User: The target is a Fervidolysin-like N-terminal prodomain domain-containing protein from Haladaptatus.

Target sequence: MANHGKGDSGRDTVEVNVGYDGTDGKNAAMDAAVEVVREFESLDVVTIRISREDWAELDDHPEIRYVEENGKTGA

Starting nanobody, numbered sequentially along the chain: QLQLVESGGGLVQAGGSLRLSCTASGSYYSIGWFRQGPGKEREFVASILAASGKIYYVDSVKGRFTISRDNAKNTLYLQMNSLKSEDTAVYYCAALSYVGGYLEDHWGKGTRVTVSS

The predicted pose of the binder on its target:
Amino acid sequence: MANHGKGDSGRDTVEVNVGYDGTDGKNAAMDAAVEVVREFESLDVVTIRISREDWAELDDHPEIRYVEENGKTGA
Amino acid sequence: QLQLVESGGGLVQAGGSLRLSCTASGSYYSIGWFRQGPGKEREFVASILAASGKIYYVDSVKGRFTISRDNAKNTLYLQMNSLKSEDTAVYYCAALSYVGGYLEDHWGKGTRVTVSS
Repeated sequence: MANHGKGDSGRDTVEVNVGYDGTDGKNAAMDAAVEVVREFESLDVVTIRISREDWAELDDHPEIRYVEENGKTGA
Repeated sequence: QLQLVESGGGLVQAGGSLRLSCTASGSYYSIGWFRQGPGKEREFVASILAASGKIYYVDSVKGRFTISRDNAKNTLYLQMNSLKSEDTAVYYCAALSYVGGYLEDHWGKGTRVTVSS
């Protein structure tokens, strides 16, 4: 977890949907977020903006089910 | 507005099986099952991401419950085997879908499952 909360210039951020498990998963997603876009707490999902570096670390967290770029659609 | 219609709840003996259905009226990003037992908080059960097809379960149901879809009918199923009294709950189908470019949550009315000893 390197640059969360830093004012580094040139960092890319991306909007992602995060499915999480429990309080530990929720906290991990919130700690990784540069910005919280929307919470769906009843569904254990949050939409956040995150750096690409922090995305990879969050996706490996055992209490995170998925991290997917926002804007995808399904059937 | 996305509509979700559940069915299949009922009374079943411990060790038995039951299949819940949830028919969606349109497209979704994710869809799944949540449950709330008597005197308990709502609990995630299982979900599918529509695009990837990836499936997730809460640990307490792994090996006993199977989530699946029939995309031609736009219907989500929860096959519940080896039911225990602890599985007694109102089961809700819930989905996230894009509305105007933003995710919104949608909930069914719930279907009651009672597991008797």

Expert: All structures and outcomes here are computed predictions, with no confirmation by experiment.

User: What does I55T do in the binder?

Expert: I55 has no lasting contact with the target, and the variant ranks about level with the starting design. Threonine makes no stable contact either, so the starting design remains the parent.

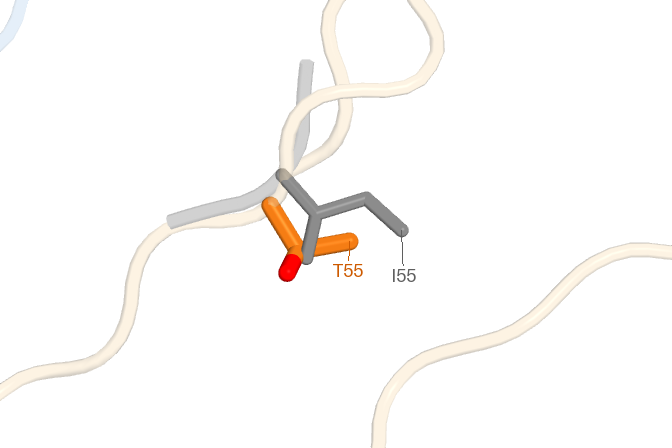
I55T, with the old side chain gray and the new one orange; target residues, blue in close-ups, are too distant to appear here. These views use one predicted model apiece and draw its polar contacts as dashes; a bond that most other predictions lack is treated as absent in the text.

User: What about Y28V/S52R/L96V?

Expert: Binder L96 nestles against target F40, L43 and V45, while S52 grazes target E68 and Y28 has no regular partner. The variant ranks far lower, and no reliable binding arrangement emerges. Shortening L96 may leave that hydrophobic patch poorly filled, though the other substitutions could contribute.

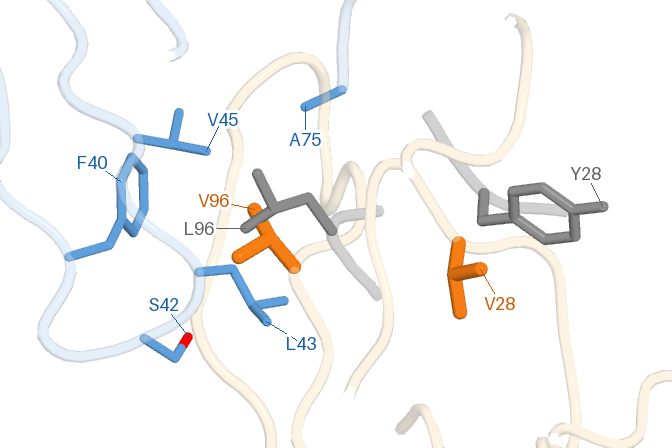
L96V and Y28V, with target F40, S42, L43, V45 and A75.

User: How does A94Y/Y98L/D105L fare?

Expert: Binder Y98 hydrogen-bonds to target N17, N70 and the G71 backbone, and rests on G71 and T73. A94 brushes target L43, and D105 lies against target F40. Predicted affinity is lower. Y94 and L105 both meet target L43, while L98 keeps the tyrosine's packing without its hydrogen bonds. Losing those polar links plausibly outweighs the added hydrophobic contact.

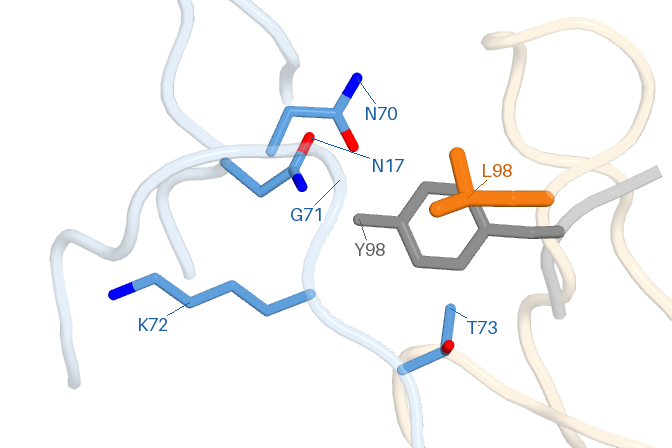
Y98L, with target N17, N70, G71 and T73.

User: And L96I alone?

Expert: This alters the leucine that sits against target F40, L43 and V45. The variant is predicted to bind far more weakly and cannot be placed with confidence. Isoleucine has the same size and similar hydrophobicity but branches nearer the backbone, which suggests that shape matters here.

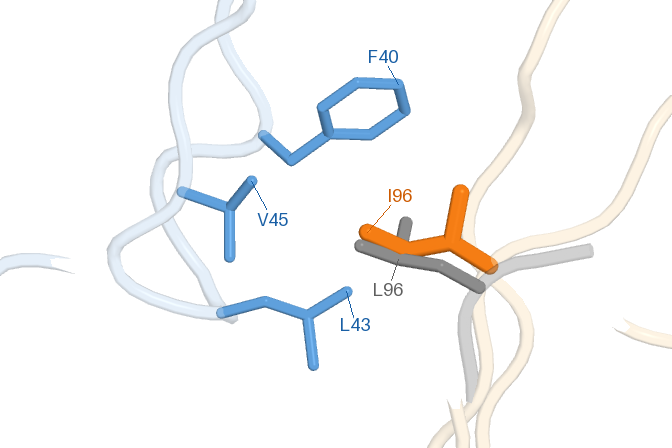
L96I, with target F40, L43 and V45.

User: What happens with L103D/E104L/D105G?

Expert: Binder L103 contacts target N17 and F40, E104 skims target R38 and F40, and D105 leans on that same phenylalanine. The modelled interface deteriorates. D103 forms a salt bridge with target R38 and a hydrogen bond to N70, but lies near the negative target E15. That repulsion, or the packing given up with glycine, may cancel the gains.

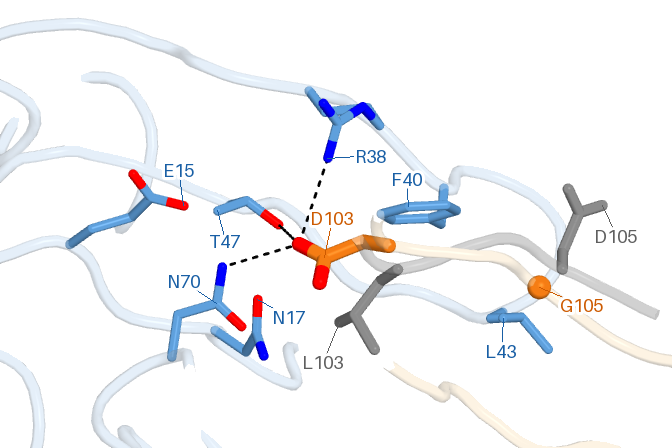
L103D and D105G, with target E15, N17, R38, F40 and N70.

User: What comes of Y98Q/L103Q/D105M?

Expert: In the parent, Y98 bonds to target N17, N70 and G71, while L103 and D105 cover target F40. This variant is predicted to bind much worse. With no dependable complex to inspect, one can only suspect that flexible glutamines replace the ring and the leucine poorly.

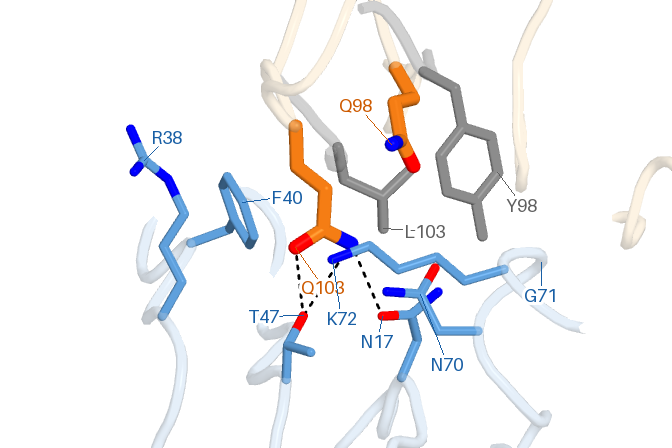
L103Q and Y98Q, with target N17, F40, N70 and G71.

User: And G26I/S27A/Y98I?

Expert: Of these binder residues, only Y98 engages the target, at N17 and the loop around G71. The variant ranks lower. None of the new residues holds a contact, and fresh hydrogen bonds elsewhere, to target E68 and S42, apparently do not compensate. The missing tyrosine is the likeliest cause, although it is not isolated.

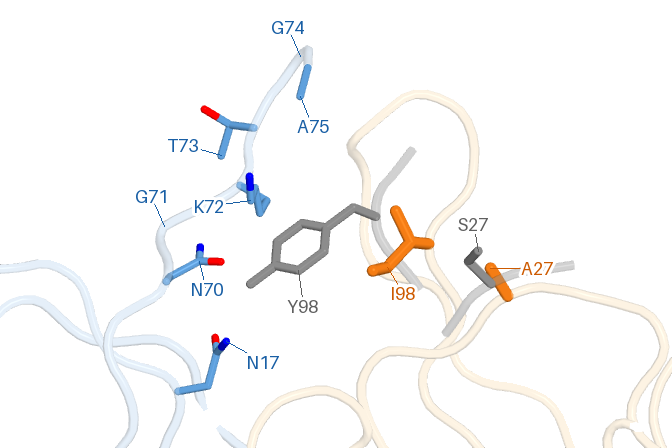
Y98I and S27A, with target N17, N70, G71 and T73.

User: What does D105E do?

Expert: Binder D105 rests against target F40. With glutamate, the design is predicted to bind better and becomes the parent. E105 lies against target L43 instead, and binder Y29 adds packing with target E68. Since the charge is unchanged, the extra methylene's reach probably accounts for the gain.

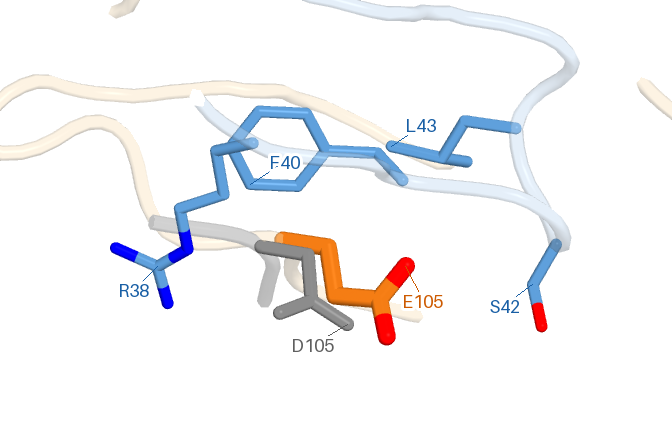
D105E, with target R38, F40, S42 and L43.

User: How about Y56L/Y102Q/E105F?

Expert: Binder Y56 lies across target R65 and Y66, Y102 just reaches target R38, and E105 meets target L43. Predicted affinity is far lower, with no trustworthy placement of the binder. Removing the ring at 56 or crowding position 105 could be responsible, but these effects cannot be separated.

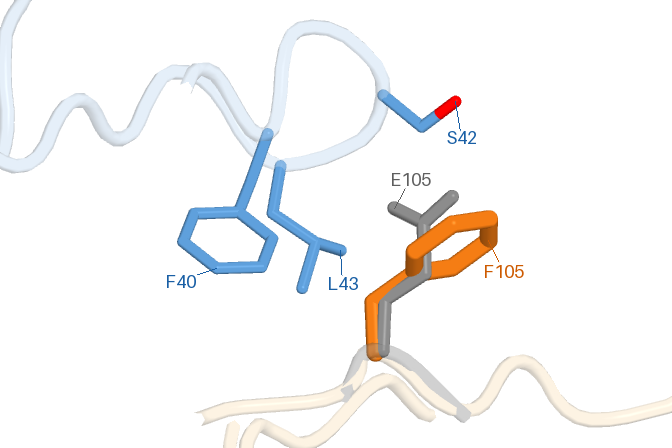
E105F, with target F40, S42 and L43.

User: What is predicted for S52T/Y56K/Y98M?

Expert: Binder S52 lightly touches target E68, Y56 covers target R65 and Y66, and Y98 bonds to target N70 and the G71 backbone. The variant ranks much lower and yields no convincing complex. Lysine near target R65 could be repelled, and methionine lacks tyrosine's hydroxyl, though both explanations are conjecture.

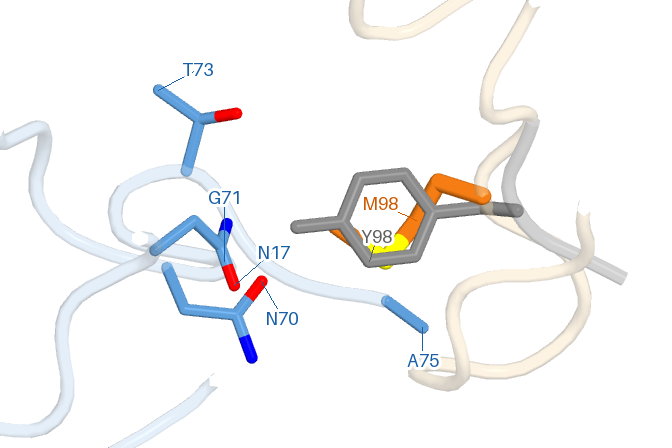
Y98M, with target N17, N70, G71 and T73.

User: And G101L?

Expert: Binder G101 has no consistent target partner. Predicted affinity is essentially unchanged, so the parent stays. The leucine only grazes target N70, and binder Y29 loses its packing with target E68, apparently leaving no net benefit.

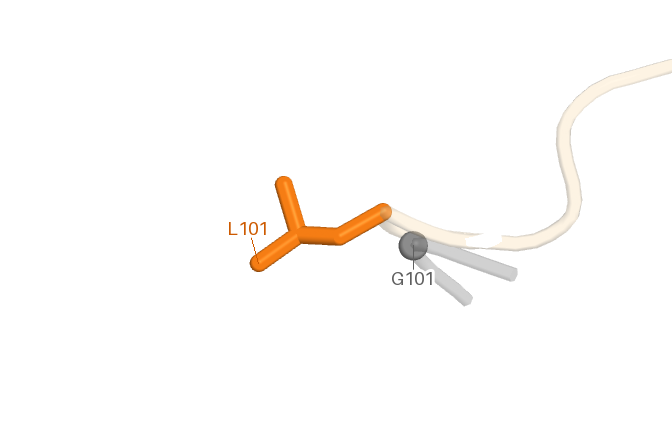
G101L, with no target residue near enough to draw.

User: What about Y102S?

Expert: Binder Y102 makes only glancing contact with target R38. The modelled interface improves, and Y102S is carried forward alongside D105E. Serine itself has no steady partner, but binder Y29 trades packing with target E68 for Y66, binder L49 meets target E68, and binder S47 hydrogen-bonds to target R65. Removing a bulky, little-used ring may let the binder settle differently.

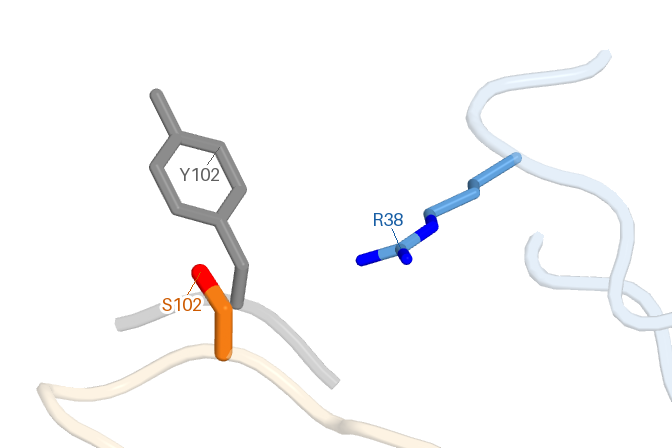
Y102S, with target R38.

User: How does Y56N compare?

Expert: In this parent, Y56 hydrogen-bonds to target D21 and the P62 backbone, and lies against D21 and R65. The ranking hardly moves, and the parent is kept. N56 still contacts target R65 and bonds to its backbone, which may make up for what the tyrosine provides.

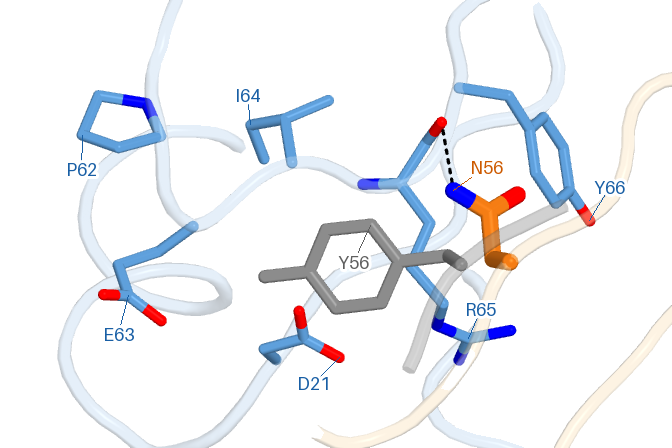
Y56N, with target D21, P62, R65 and Y66.

User: What does S30V/Y56F/G101L give?

Expert: Binder S30 brushes target Y66, Y56 engages target D21, P62 and R65, and G101 has no stable contact. The variant is predicted to bind more tightly and takes over as parent. F56 packs against target R65 and Y66, the L101 backbone hydrogen-bonds to target N70, and V30 remains peripheral. Binder A94 also closes on target L43. Phenylalanine may suit the arginine and neighbouring ring, but no substitution can take sole credit, and G101L alone is neutral in an earlier parent.

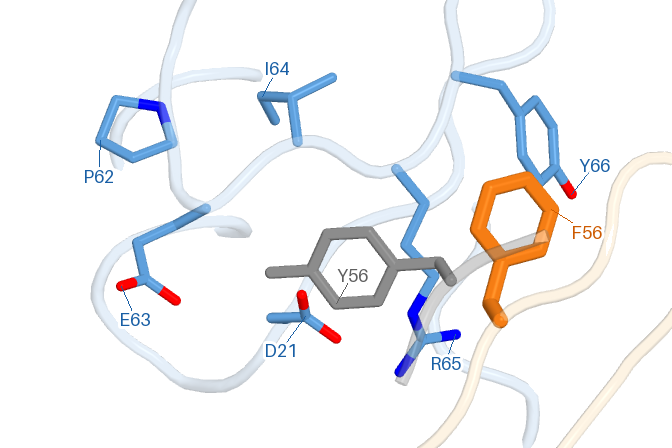
Y56F, with target D21, P62, R65 and Y66.

User: And F56Q?

Expert: Binder F56 spans target R65 and Y66. Glutamine is predicted to bind worse. It keeps only target R65, while binder A94 loses its packing with target L43 and L101 its bond to target N70. The ring appears useful here, and glutamine lacks the backbone bond that may compensate in the asparagine variant.

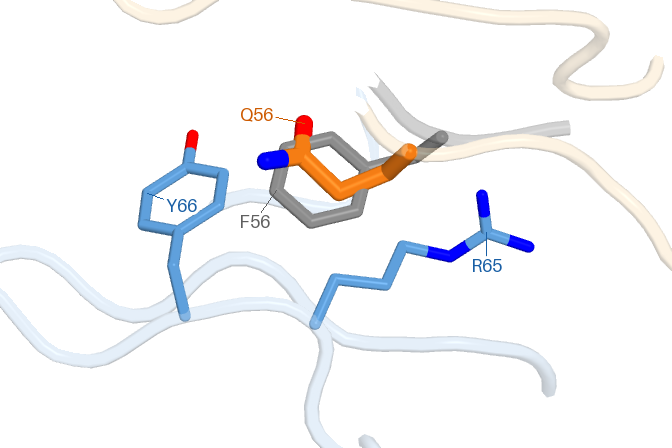
F56Q, with target R65 and Y66.

User: What happens with V30N/A94L/L101H?

Expert: Binder V30 skims target Y66, A94 sits against target L43, and L101 bonds through its backbone to target N70. The modelled interface deteriorates sharply. N30 gains a hydrogen bond to target Y66 and L94 reaches target S42 and L43, but binder E105 and W107 lose their packing with L43, and H101 lacks the backbone bond. A larger residue at 94 may displace its neighbours.

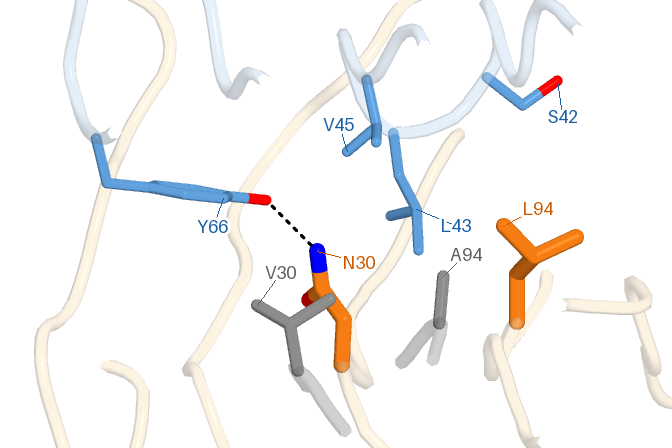
A94L and V30N, with target S42, L43, V45 and Y66.

User: How does Y29L fare?

Expert: Binder Y29 lies among target N17, Y66 and T73 and hydrogen-bonds to E68. Predicted affinity is much lower with leucine, which only brushes target N17, E68 and N70. Binder L96 also loses target V45, and Y98 its bond to target N17. The tyrosine seems to position the wider interface, and a new salt bridge from binder E104 to target R38 does not offset its loss.

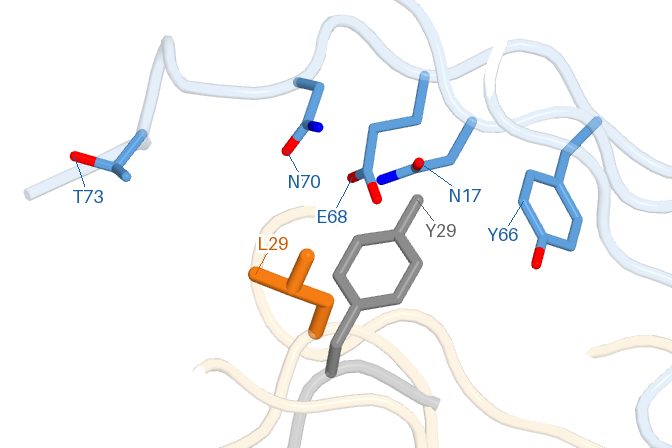
Y29L, with target N17, Y66, E68, N70 and T73.

User: What about Y98H?

Expert: Binder Y98 hydrogen-bonds to target N17, N70 and the backbone of G71, on which it also rests. The histidine variant ranks lower. H98 holds no lasting contact, so a polar ring seems insufficient without tyrosine's length and hydroxyl.

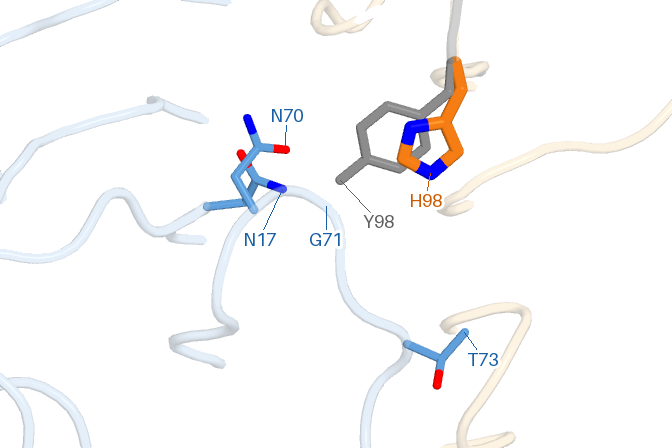
Y98H, with target N17, N70, G71 and T73.

User: And L49V?

Expert: Binder L49 lies against target Y66 and E68. The variant is predicted to bind far more weakly. Valine keeps Y66 but misses E68, and the links from binder A94 to target L43 and from L101 to target N70 disappear. The shorter side chain may shift how the binder sits, though the contacts only partly explain so large a drop.

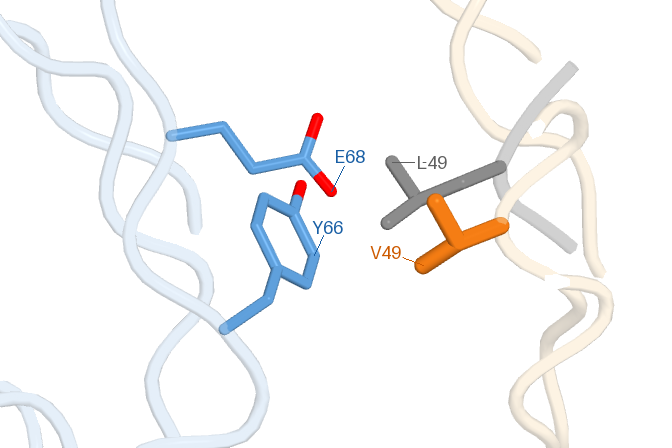
L49V, with target Y66 and E68.

User: Which design is best overall, and what does this target want from a binder?

Expert: The best carries S30V/Y56F/G101L/Y102S/D105E. It ranks far higher than the start, and its interface is predicted with confidence.

Final sequence: QLQLVESGGGLVQAGGSLRLSCTASGSYYVIGWFRQGPGKEREFVASILAASGKIFYVDSVKGRFTISRDNAKNTLYLQMNSLKSEDTAVYYCAALSYVGLSLEEHWGKGTRVTVSS

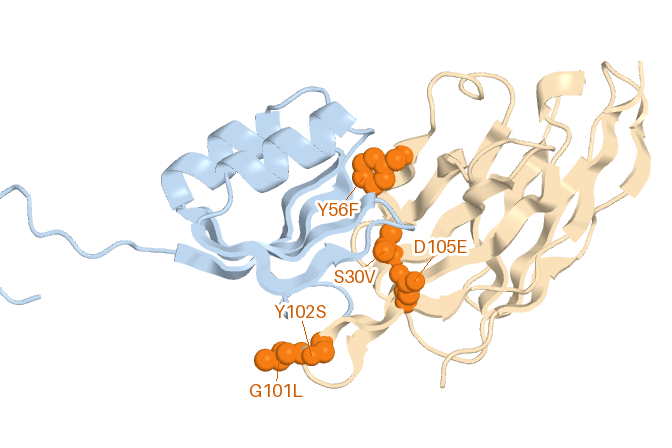
The final complex, with the target pale blue, the binder pale orange and the side chains that differ from the start as orange spheres.

The predictions favor well-fitted hydrophobic cover for target F40, L43 and V45. Leucine at binder 96 is central, supported by binder F34, A94, L103 and W107, with glutamate preferred over aspartate at 105. Along target R65, Y66 and E68, they favor leucine at binder 49 and phenylalanine over glutamine at 56, while binder F44 also meets the arginine.

The more polar region suits tyrosines that both pack and hydrogen-bond: binder Y29 toward target E68, and binder Y98 toward target N17, N70 and G71. At binder 102, a small serine is preferred to tyrosine.

The predictions argue against beta-branched replacements at binder 49 and 96, and against giving up Y29 or Y98. Bulk at 94 and negative charge at 103 also look unfavorable, although that evidence comes only from combined substitutions.